# Design review: a nanobody against 1,4-dihydroxy-6-naphthoate synthase

The nanobody covers a mixed surface on 1,4-dihydroxy-6-naphthoate synthase from Paenibacillus. Strands and short helices present aromatic and aliphatic side chains, while acidic residues lie among them and in the adjoining loops.

Target sequence: MVKPNLFCKVFIDTEIHQDELLHLINSEISGEVNKLEITNSTLIIEIRKNVEFDSVRSENLSDGFLFYKYYLEIEPFSEVVERDYIKAVADLLKKLWESNIGAVAACDFEDLLPRNSR

Starting nanobody: EVQLVESGGGLVQAGGSLRLSCAASGSIAGSYIMRWYRQAPGKQRELVASIWSSGSTNYVDSVKGRFTISRDNAENTLYLQMNSLKPEDTAVYYCWDLNLRDRGKTYWGQGTQVTVSS

A model of the two together, with the target as the first chain:
């Protein structure tokens, strides 16, 4: 039996600097910061600049999120319960949306995540 | 790590059909998006068609109604059915994958030549 893949890539559409993005994310998860990585008891999150960033393509297509400025690589910390991990990812997405930051999660469990209503 | 190998290209007269295949070394069930691109001599590589893990598809306008992208997860293979071929379809066709099981990395095939004679 194959366990579900819990890796999640979240594409981020924002004009803010990555240091400011790091601070915003950590205001939600309250983790230990090492450069562009944040770790708490539930999540490991790394902020990456998207080498495929394209401000024009990001606006025009159904797959424009692939061209957003940043993305997050998210994975569970240690042996966290799957339900708690997914909830933490969901809560982070909501925080980002409430801060007017575009966020699109690409993962095997996207059907369990909230949809952006704002 | 995913390896992609295209096949099915060749020489065909205008109005003819070809079916391209892209065999993946790993499970494409972990693929979030798979695509076909093409590159004609002296031109930039362009998107032809996309298929998401949901099964949703998109096409560039120049191929709509003539090309069909599909995939077979059991065979780990992506397909492009090309009908009503035109000389302007002449290009090297590339398979592309965004694979969540490899941290959302993108992979390219080496390409297969399609030549459409007038």
């Amino acid at each position: 039996m194959v366990k579900p893949n819990l890796f999640c890539k979240v594409f981020i559409d924002t004009e803010i600097h990555q240091d400011e993005l790091l601070h915003l994310i950590n205001s939600e998860i309250s983790g230990e910061v090492n450069k562009l990585e944040i770790t708490n008891s539930t999540l490991i999150i790394e902020i990456r600049k998207n080498v495929e960033f394209d401000s024009v393509r990001s606006e025009n297509l159904s797959d424009g999120f692939l061209f957003y400025k940043y993305y997050l690589e998210i994975e569970p910390f240690s042996e966290v319960v799957e339900r708690d991990y997914i909830k933490a990812v969901a809560d982070l997405l909501k925080k980002l949306w409430e801060s007017n930051i575009g966020a699109v999660a690409a993962c095997d469990f996207e059907d369990l995540l909230p949809r952006n209503s704002r | 790590e995913v390896q992609l190998v295209e096949s099915g290209g060749g020489l065909v007269q205008a109005g003819g059909s070809l079916r391209l295949s892209c065999a993946a070394s790993g499970s494409i069930a972990g693929s979030y998006i798979m695509r076909w691109y093409r590159q004609a001599p002296g031109k930039q590589r362009e998107l032809v068609a996309s298929i998401w893990s949901s099964g949703s598809t998109n096409y560039v306008d120049s191929v709509k109604g003539r090309f069909t992208i599909s995939r077979d997860n059991a065979e780990n293979t992506l397909y492009l059915q090309m009908n009503s071929l035109k000389p302007e379809d002449t290009a090297v066709y590339y398979c592309w994958d965004l694979n969540l099981r490899d941290r959302g990395k993108t992979y390219w095939g080496q390409g297969t030549q399609v030549t459409v004679s007038s």

All structures and outcomes here are computed rather than measured. Numbering runs sequentially along each chain and follows no antibody scheme.

At the start, binder Tyr32 and Ile33 in CDR1 lie against target Phe65 and Leu66, and binder Arg35 pairs with target Asp63. CDR2 offers a hydrogen bond to target Ser62. In CDR3, Leu100 rests on target Ala106 and Cys107, Arg103 pairs with target Glu73 and Glu75, and Gly104 makes a backbone hydrogen bond to target Lys9.

Each variant is built on the baseline, the best design so far, and compared with it. Mutations carry forward only when a variant becomes the baseline. Residues belong to the binder unless marked as the target's.

## The CDR loops and the patch around target Asn5

Against the target, the I33Y, S53E and R101E form is predicted to perform worse than the baseline. Originally, Ile33 rests on target Leu66, Ser53 in CDR2 has no steady partner, and Arg101 in CDR3 grazes target Asn5. Two new carboxylates may suit this acidic surface poorly, but the variant cannot be placed reliably enough to tell.

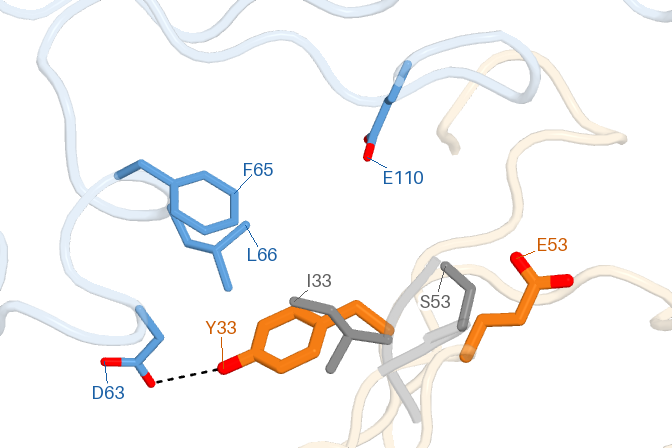
I33Y and S53E near target Asp63, Phe65, Leu66 and Glu110, with old side chains in gray, new ones in orange and target residues in blue. Throughout, dashed lines are the polar contacts of just the one model drawn; some don't hold up in repeat predictions, and the text doesn't count them.

With R101W and G104P applied in CDR3, predicted binding is greatly reduced, and no dependable pose emerges. Arg101 has only slight contact with target Asn5, whereas Gly104 bonds through the backbone to target Lys9. Proline restricts the backbone and lacks an amide hydrogen, so it could disturb that bond, though the tryptophan may also contribute.

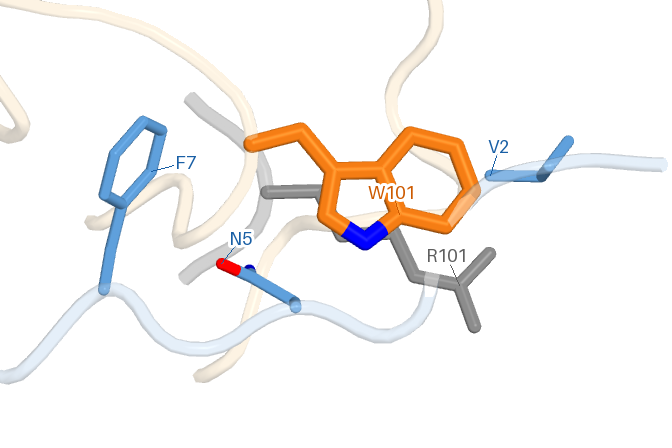
R101W beside target Val2, Asn5 and Phe7.

On this prediction, L100S alone would make binding much weaker. Leu100 covers target Ala106 and Cys107 and makes a backbone hydrogen bond to target Asn5; with serine, the binder's position becomes uncertain. Serine retains the backbone groups, so the likely loss is the nonpolar bulk that seats CDR3.

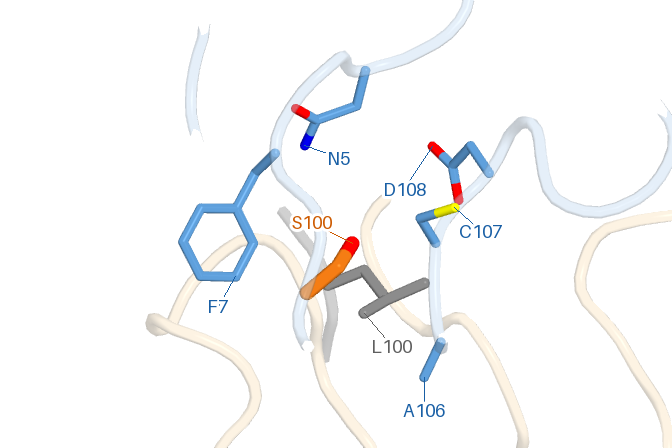
L100S among target Asn5, Phe7, Ala106, Cys107 and Asp108.

## CDR2 and the target's acidic edge

With S53R and N58E, the binder appears in the model to bind more tightly, and this variant becomes the baseline. Where Ser53 has no lasting contact, Arg53 lies along target Asp108 and Glu110, bonding to the backbone of the first and forming a salt bridge with the second. Glu58 only brushes target Ser62, to which Asn58 makes a hydrogen bond. A long cation reaching an acidic patch is a plausible explanation, although the two mutations are not separated here.

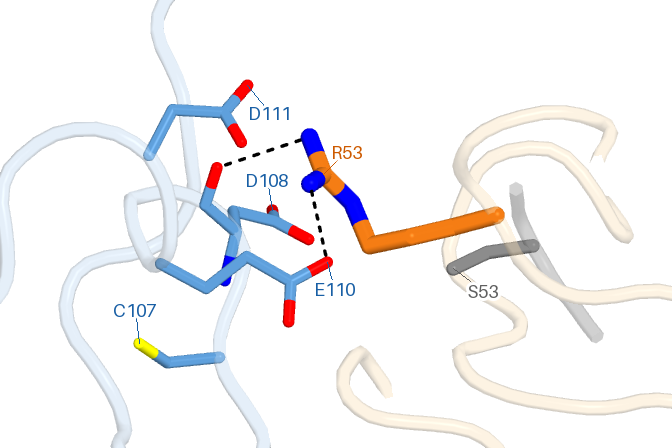
S53R beside target Cys107, Asp108, Glu110 and Asp111.

Combining I33L with the reversions R53S and E58N is likely a setback. Residue 33 shifts from target Phe65 to Leu66, residue 58 still just reaches target Ser62, and Ser53 gives up all the arginine's contacts. That last loss seems the most probable cause.

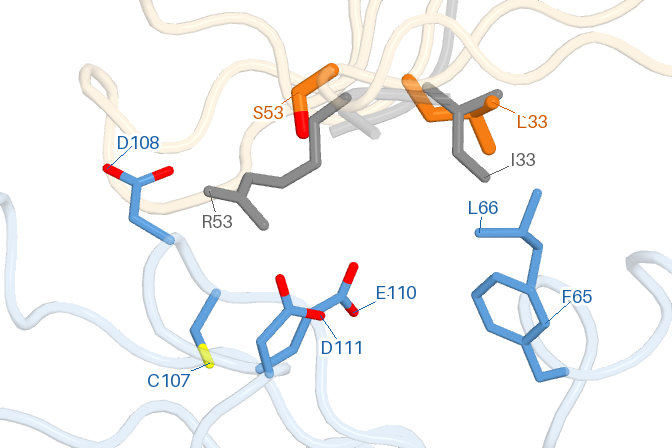
R53S and I33L with target Phe65, Leu66, Asp108 and Glu110.

Modelling W52F, R53S and L98F suggests poorer binding. In CDR3, Leu98 only skims target Phe11 and Leu66, while Phe98 presses against target Lys9, Phe11 and Ala106. Framework Tyr37 also gains a hydrogen bond to target Asp63. These additions apparently cannot offset CDR2 losing both the Trp52 contact with target Phe65 and the Arg53 contacts at the acidic edge.

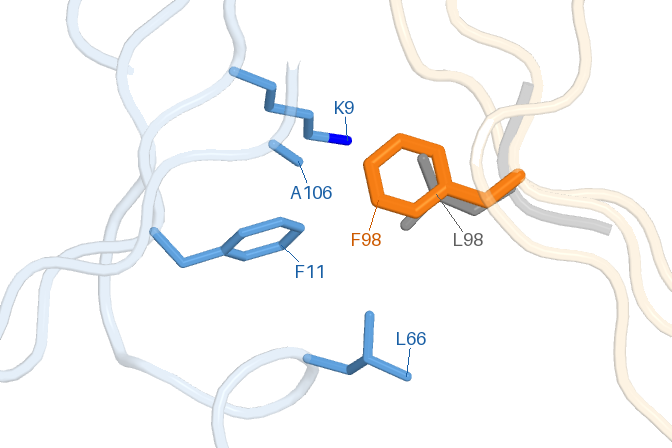
L98F among target Lys9, Phe11, Leu66 and Ala106.

## Around target Asp63 and Glu52

The R35N, R101S and G104E form is predicted to perform far worse than the baseline, with no trustworthy placement. In the baseline, Arg35 pairs with target Asp63, Arg101 meets target Asn5 and pairs with target Asp108, and Gly104 bonds to target Lys9. Removing two positive charges and adding a negative one may be costly on this surface, as may replacing a flexible glycine.

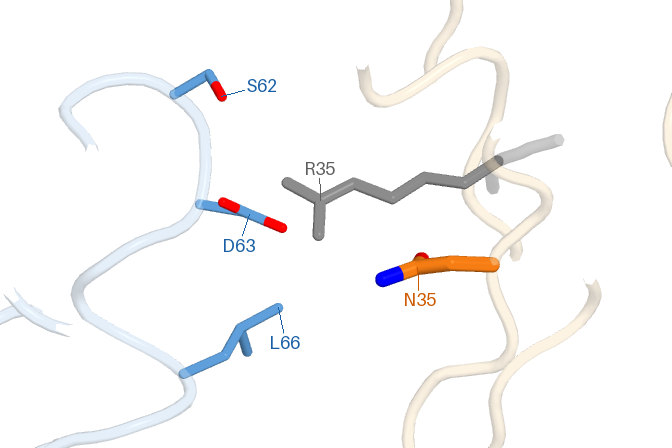
R35N near target Ser62, Asp63 and Leu66.

With T106I applied, binding is expected to be enhanced, and the mutation joins the baseline. Thr106, late in CDR3, has no stable target contact, and Ile106 only grazes target Glu52. So small a contact does not explain the gain.

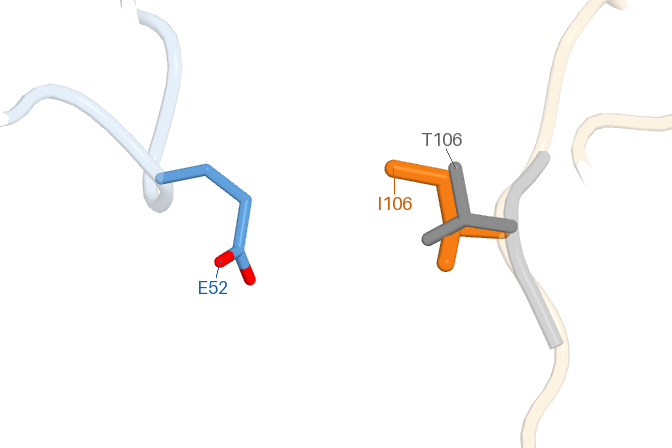
T106I beside target Glu52.

## CDR3 over the target's strands

On this prediction, S54D, L98F and R103N would make binding much weaker. Ser54 in CDR2 has no regular partner, Leu98 sits on target Phe11, and Arg103 lies on target Phe7 while pairing with target Glu73 and Glu75. The variant has no reliable pose, leaving added negative charge, extra bulk and lost salt bridges all as possible causes.

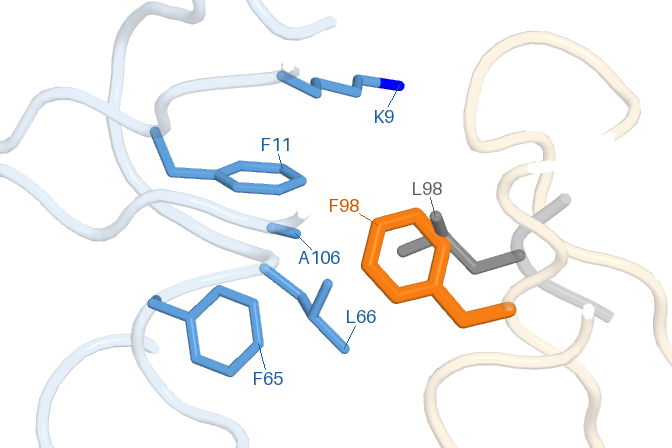
L98F with target Lys9, Phe11, Phe65, Leu66 and Ala106.

With W96F and L98F, the modelled binder appears to bind less tightly. Residue 96 stays on target Leu66, and residue 98 extends its contacts from target Phe11 to Lys9, Leu66 and Ala106. Ile106 and Trp108 engage target Glu52, but Arg45 approaches the like charge of target Arg57. Meanwhile Ile33, Trp52 and Arg53 lose their packing on target Leu66, Phe65 and Asp108, respectively. More local contact may come at the expense of the fit of CDR1 and CDR2.

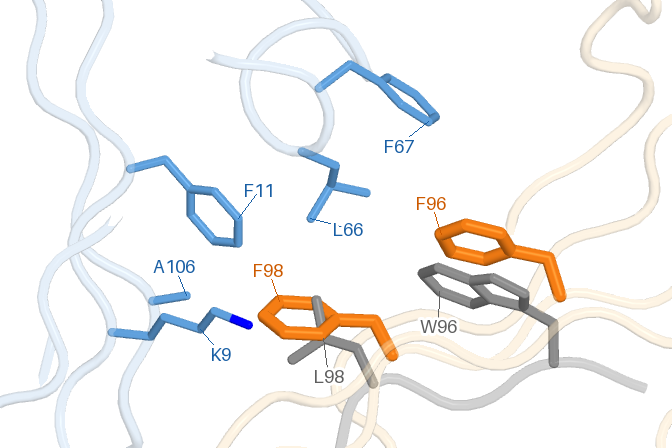
L98F and W96F against target Lys9, Phe11, Leu66, Phe67 and Ala106.

L98V alone is likely a major setback, and the model no longer settles on a placement. Valine is shorter than leucine and branches nearer the backbone, so it may fail to reach target Phe11 or may distort the loop.

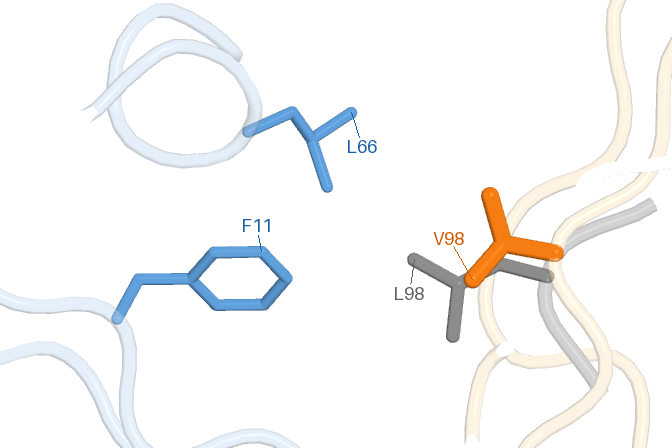
L98V near target Phe11 and Leu66.

Modelling W96F with R103N suggests much poorer binding. The mutations replace the tryptophan on target Leu66 and the arginine that meets target Phe7, Glu73 and Glu75. Losing those salt bridges may matter in this background, but there is no dependable structure to confirm it.

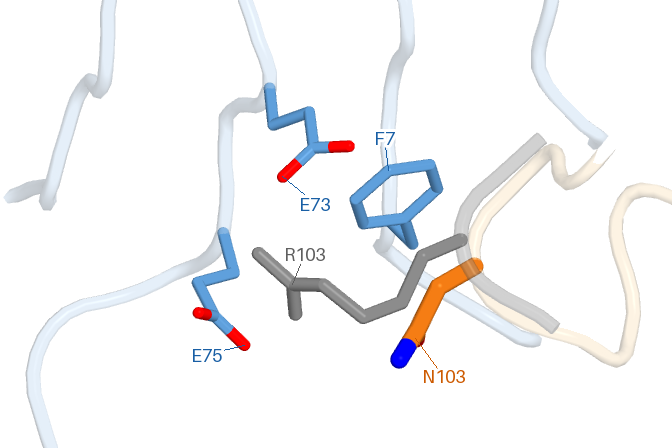
R103N beside target Phe7, Glu73 and Glu75.

The R53S, R103S and G104N form is predicted to perform far worse than the baseline and cannot be positioned with confidence. Serines cannot reproduce the salt bridges from Arg53 to target Glu110 or from Arg103 to target Glu73 and Glu75. Asparagine may also unsettle the backbone bond from residue 104 to target Lys9.

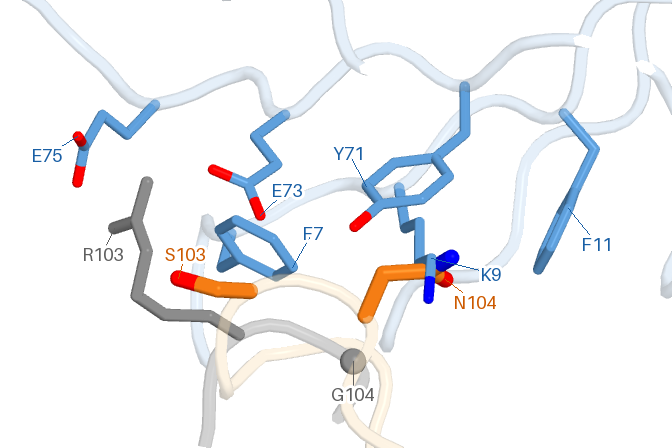
G104N and R103S, laid onto the earlier design's pose, near target Phe7, Lys9, Glu73 and Glu75.

## CDR1 and its neighbours at target Glu110

With Y32F and R53N applied, computed binding is sharply reduced. Phe32 keeps the tyrosine's packing on target Ala106 and Glu110, but loses the hydrogen bond to that glutamate and the contact with target Phe65. Asn53 merely brushes target Cys107 and Asp108, and Ile33 leaves target Leu66. Target Glu110 thus loses two polar partners at once, which may explain the size of the drop.

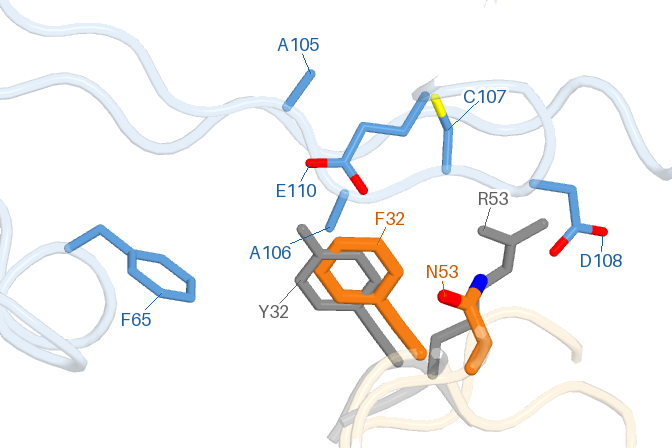
Y32F and R53N with target Phe65, Ala106, Cys107, Asp108 and Glu110.

On this prediction, R53N, E58N and L98F would make binding weaker. Asn53 trades the salt bridge to target Glu110 for a glancing contact, and Asn58 lacks the hydrogen bond that Glu58 makes to target Ser62 in this baseline. Phe98 again spreads beyond target Phe11 to Lys9, Leu66 and Ala106, apparently without compensating.

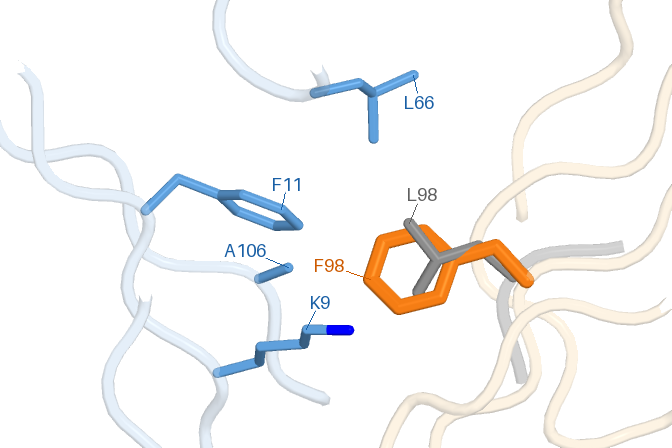
L98F against target Lys9, Phe11, Leu66 and Ala106.

With Y32D and L98V, the binder appears in the model to bind far less tightly, and its pose is unresolved. Aspartate replaces the ring lying on target Phe65, Ala106 and Glu110 with a charge that the glutamate could repel. Since L98V at target Phe11 is already very damaging alone, the cost of Y32D is unknown.

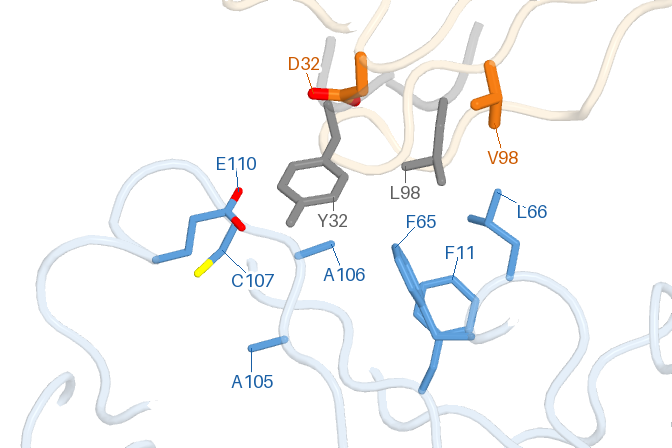
Y32D and L98V with target Phe11, Phe65, Leu66, Ala106 and Glu110.

## The arginines of CDR1 and CDR3

The combination of I33N, R35I and R103F is likely a severe setback. It puts a polar group where Ile33 meets target Leu66 and removes the charges that pair with target Asp63, Glu73 and Glu75. No credible pose results, and the loss cannot be assigned to one mutation.

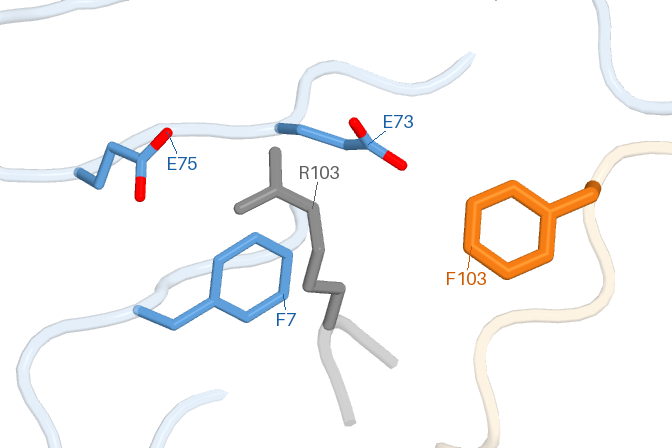
R103F, laid onto the earlier design's pose, beside target Phe7, Glu73 and Glu75.

Modelling R101L alone suggests much poorer binding. Both side chains only graze target Asn5, so the local contact offers no explanation. Elsewhere, Ile33 leaves target Leu66 and Arg35 loses its packing and salt bridge with target Asp63, while Tyr37 bonds to that aspartate and Leu100 reaches target Asp108. Arg101 may help indirectly, through its charge or the shape of the loop.

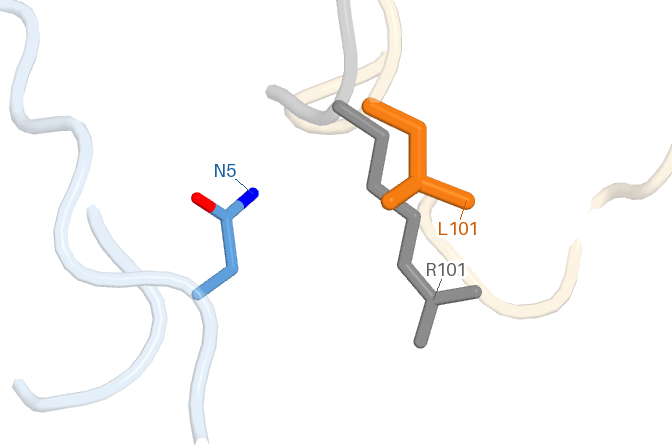
R101L beside target Asn5.

Against the target, the R35S, W96F and R103N form is predicted to perform better than the baseline, and it replaces it. Phe96 stays on target Leu66, and Asn103 retains contact with target Phe7 without the arginine's salt bridges. Ser35 releases target Asp63, which now meets framework Tyr37 through a hydrogen bond and Leu47 through packing. Tyr37 also settles against target Phe67.

W96F and R103N without R35S fare far worse on the same baseline, so R35S makes the difference in this combination. A small residue at 35 may let the framework approach the target. Serine is never tested alone, however, and variants carrying asparagine or isoleucine there alongside other mutations do badly.

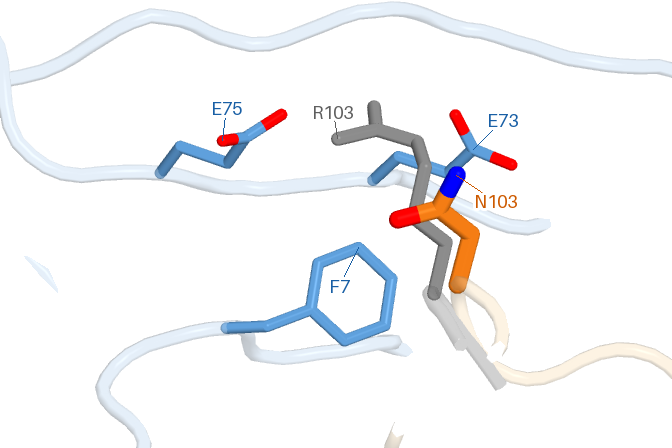
R103N with target Phe7, Glu73 and Glu75.

## The whole interface

The best design carries R35S, S53R, N58E, W96F, R103N and T106I. It is predicted to bind far better than the starting nanobody, and its interface is modelled with confidence.

Final sequence: EVQLVESGGGLVQAGGSLRLSCAASGSIAGSYIMSWYRQAPGKQRELVASIWRSGSTEYVDSVKGRFTISRDNAENTLYLQMNSLKPEDTAVYYCFDLNLRDNGKIYWGQGTQVTVSS

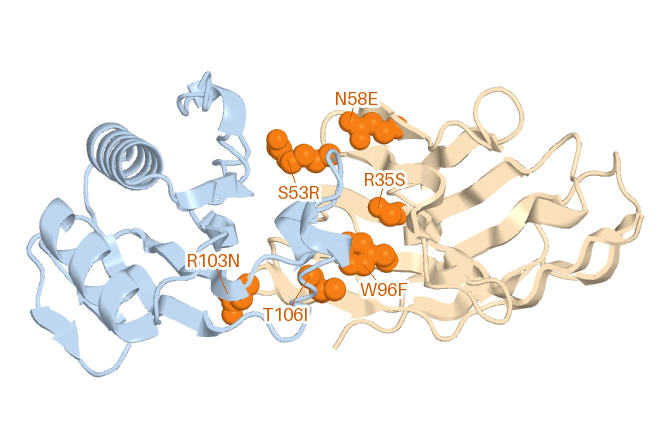
The final complex, with the target in pale blue, the binder in pale orange and side chains that differ from the start as orange spheres.

The predictions favor a closely fitted nonpolar centre, with Leu98 on target Phe11 and Leu100 on target Ala106 and Cys107. Aromatic residues flank it, Trp52 on target Phe65 and Phe96 on target Leu66. At the acidic edge they favor Tyr32, whose hydroxyl can bond to target Glu110, and the long cation Arg53, which pairs with target Asp108 in the final model. Gly104 keeps the backbone bond to target Lys9. Apart from the two leucines, these preferences rest on combined mutations.

Single mutations also support Arg101, despite its sparse contacts, and Ile106, which ends up against target Glu52 along with Trp108. Ser35, Phe96 and Asn103 are best kept as a set, with Tyr37 and Leu47 covering target Asp63. Framework Arg45 remains near target Arg57, a possible repulsion that is untested.

The predictions argue against shortening Leu98 to valine, making residue 100 small and polar, or replacing Arg101 with a hydrophobic residue. Every variant that removes Arg53, replaces Gly104 or Tyr32, or puts phenylalanine at 98 also falls behind. Extra contacts and salt bridges appear to help on this target only when they suit the seating of the whole binder.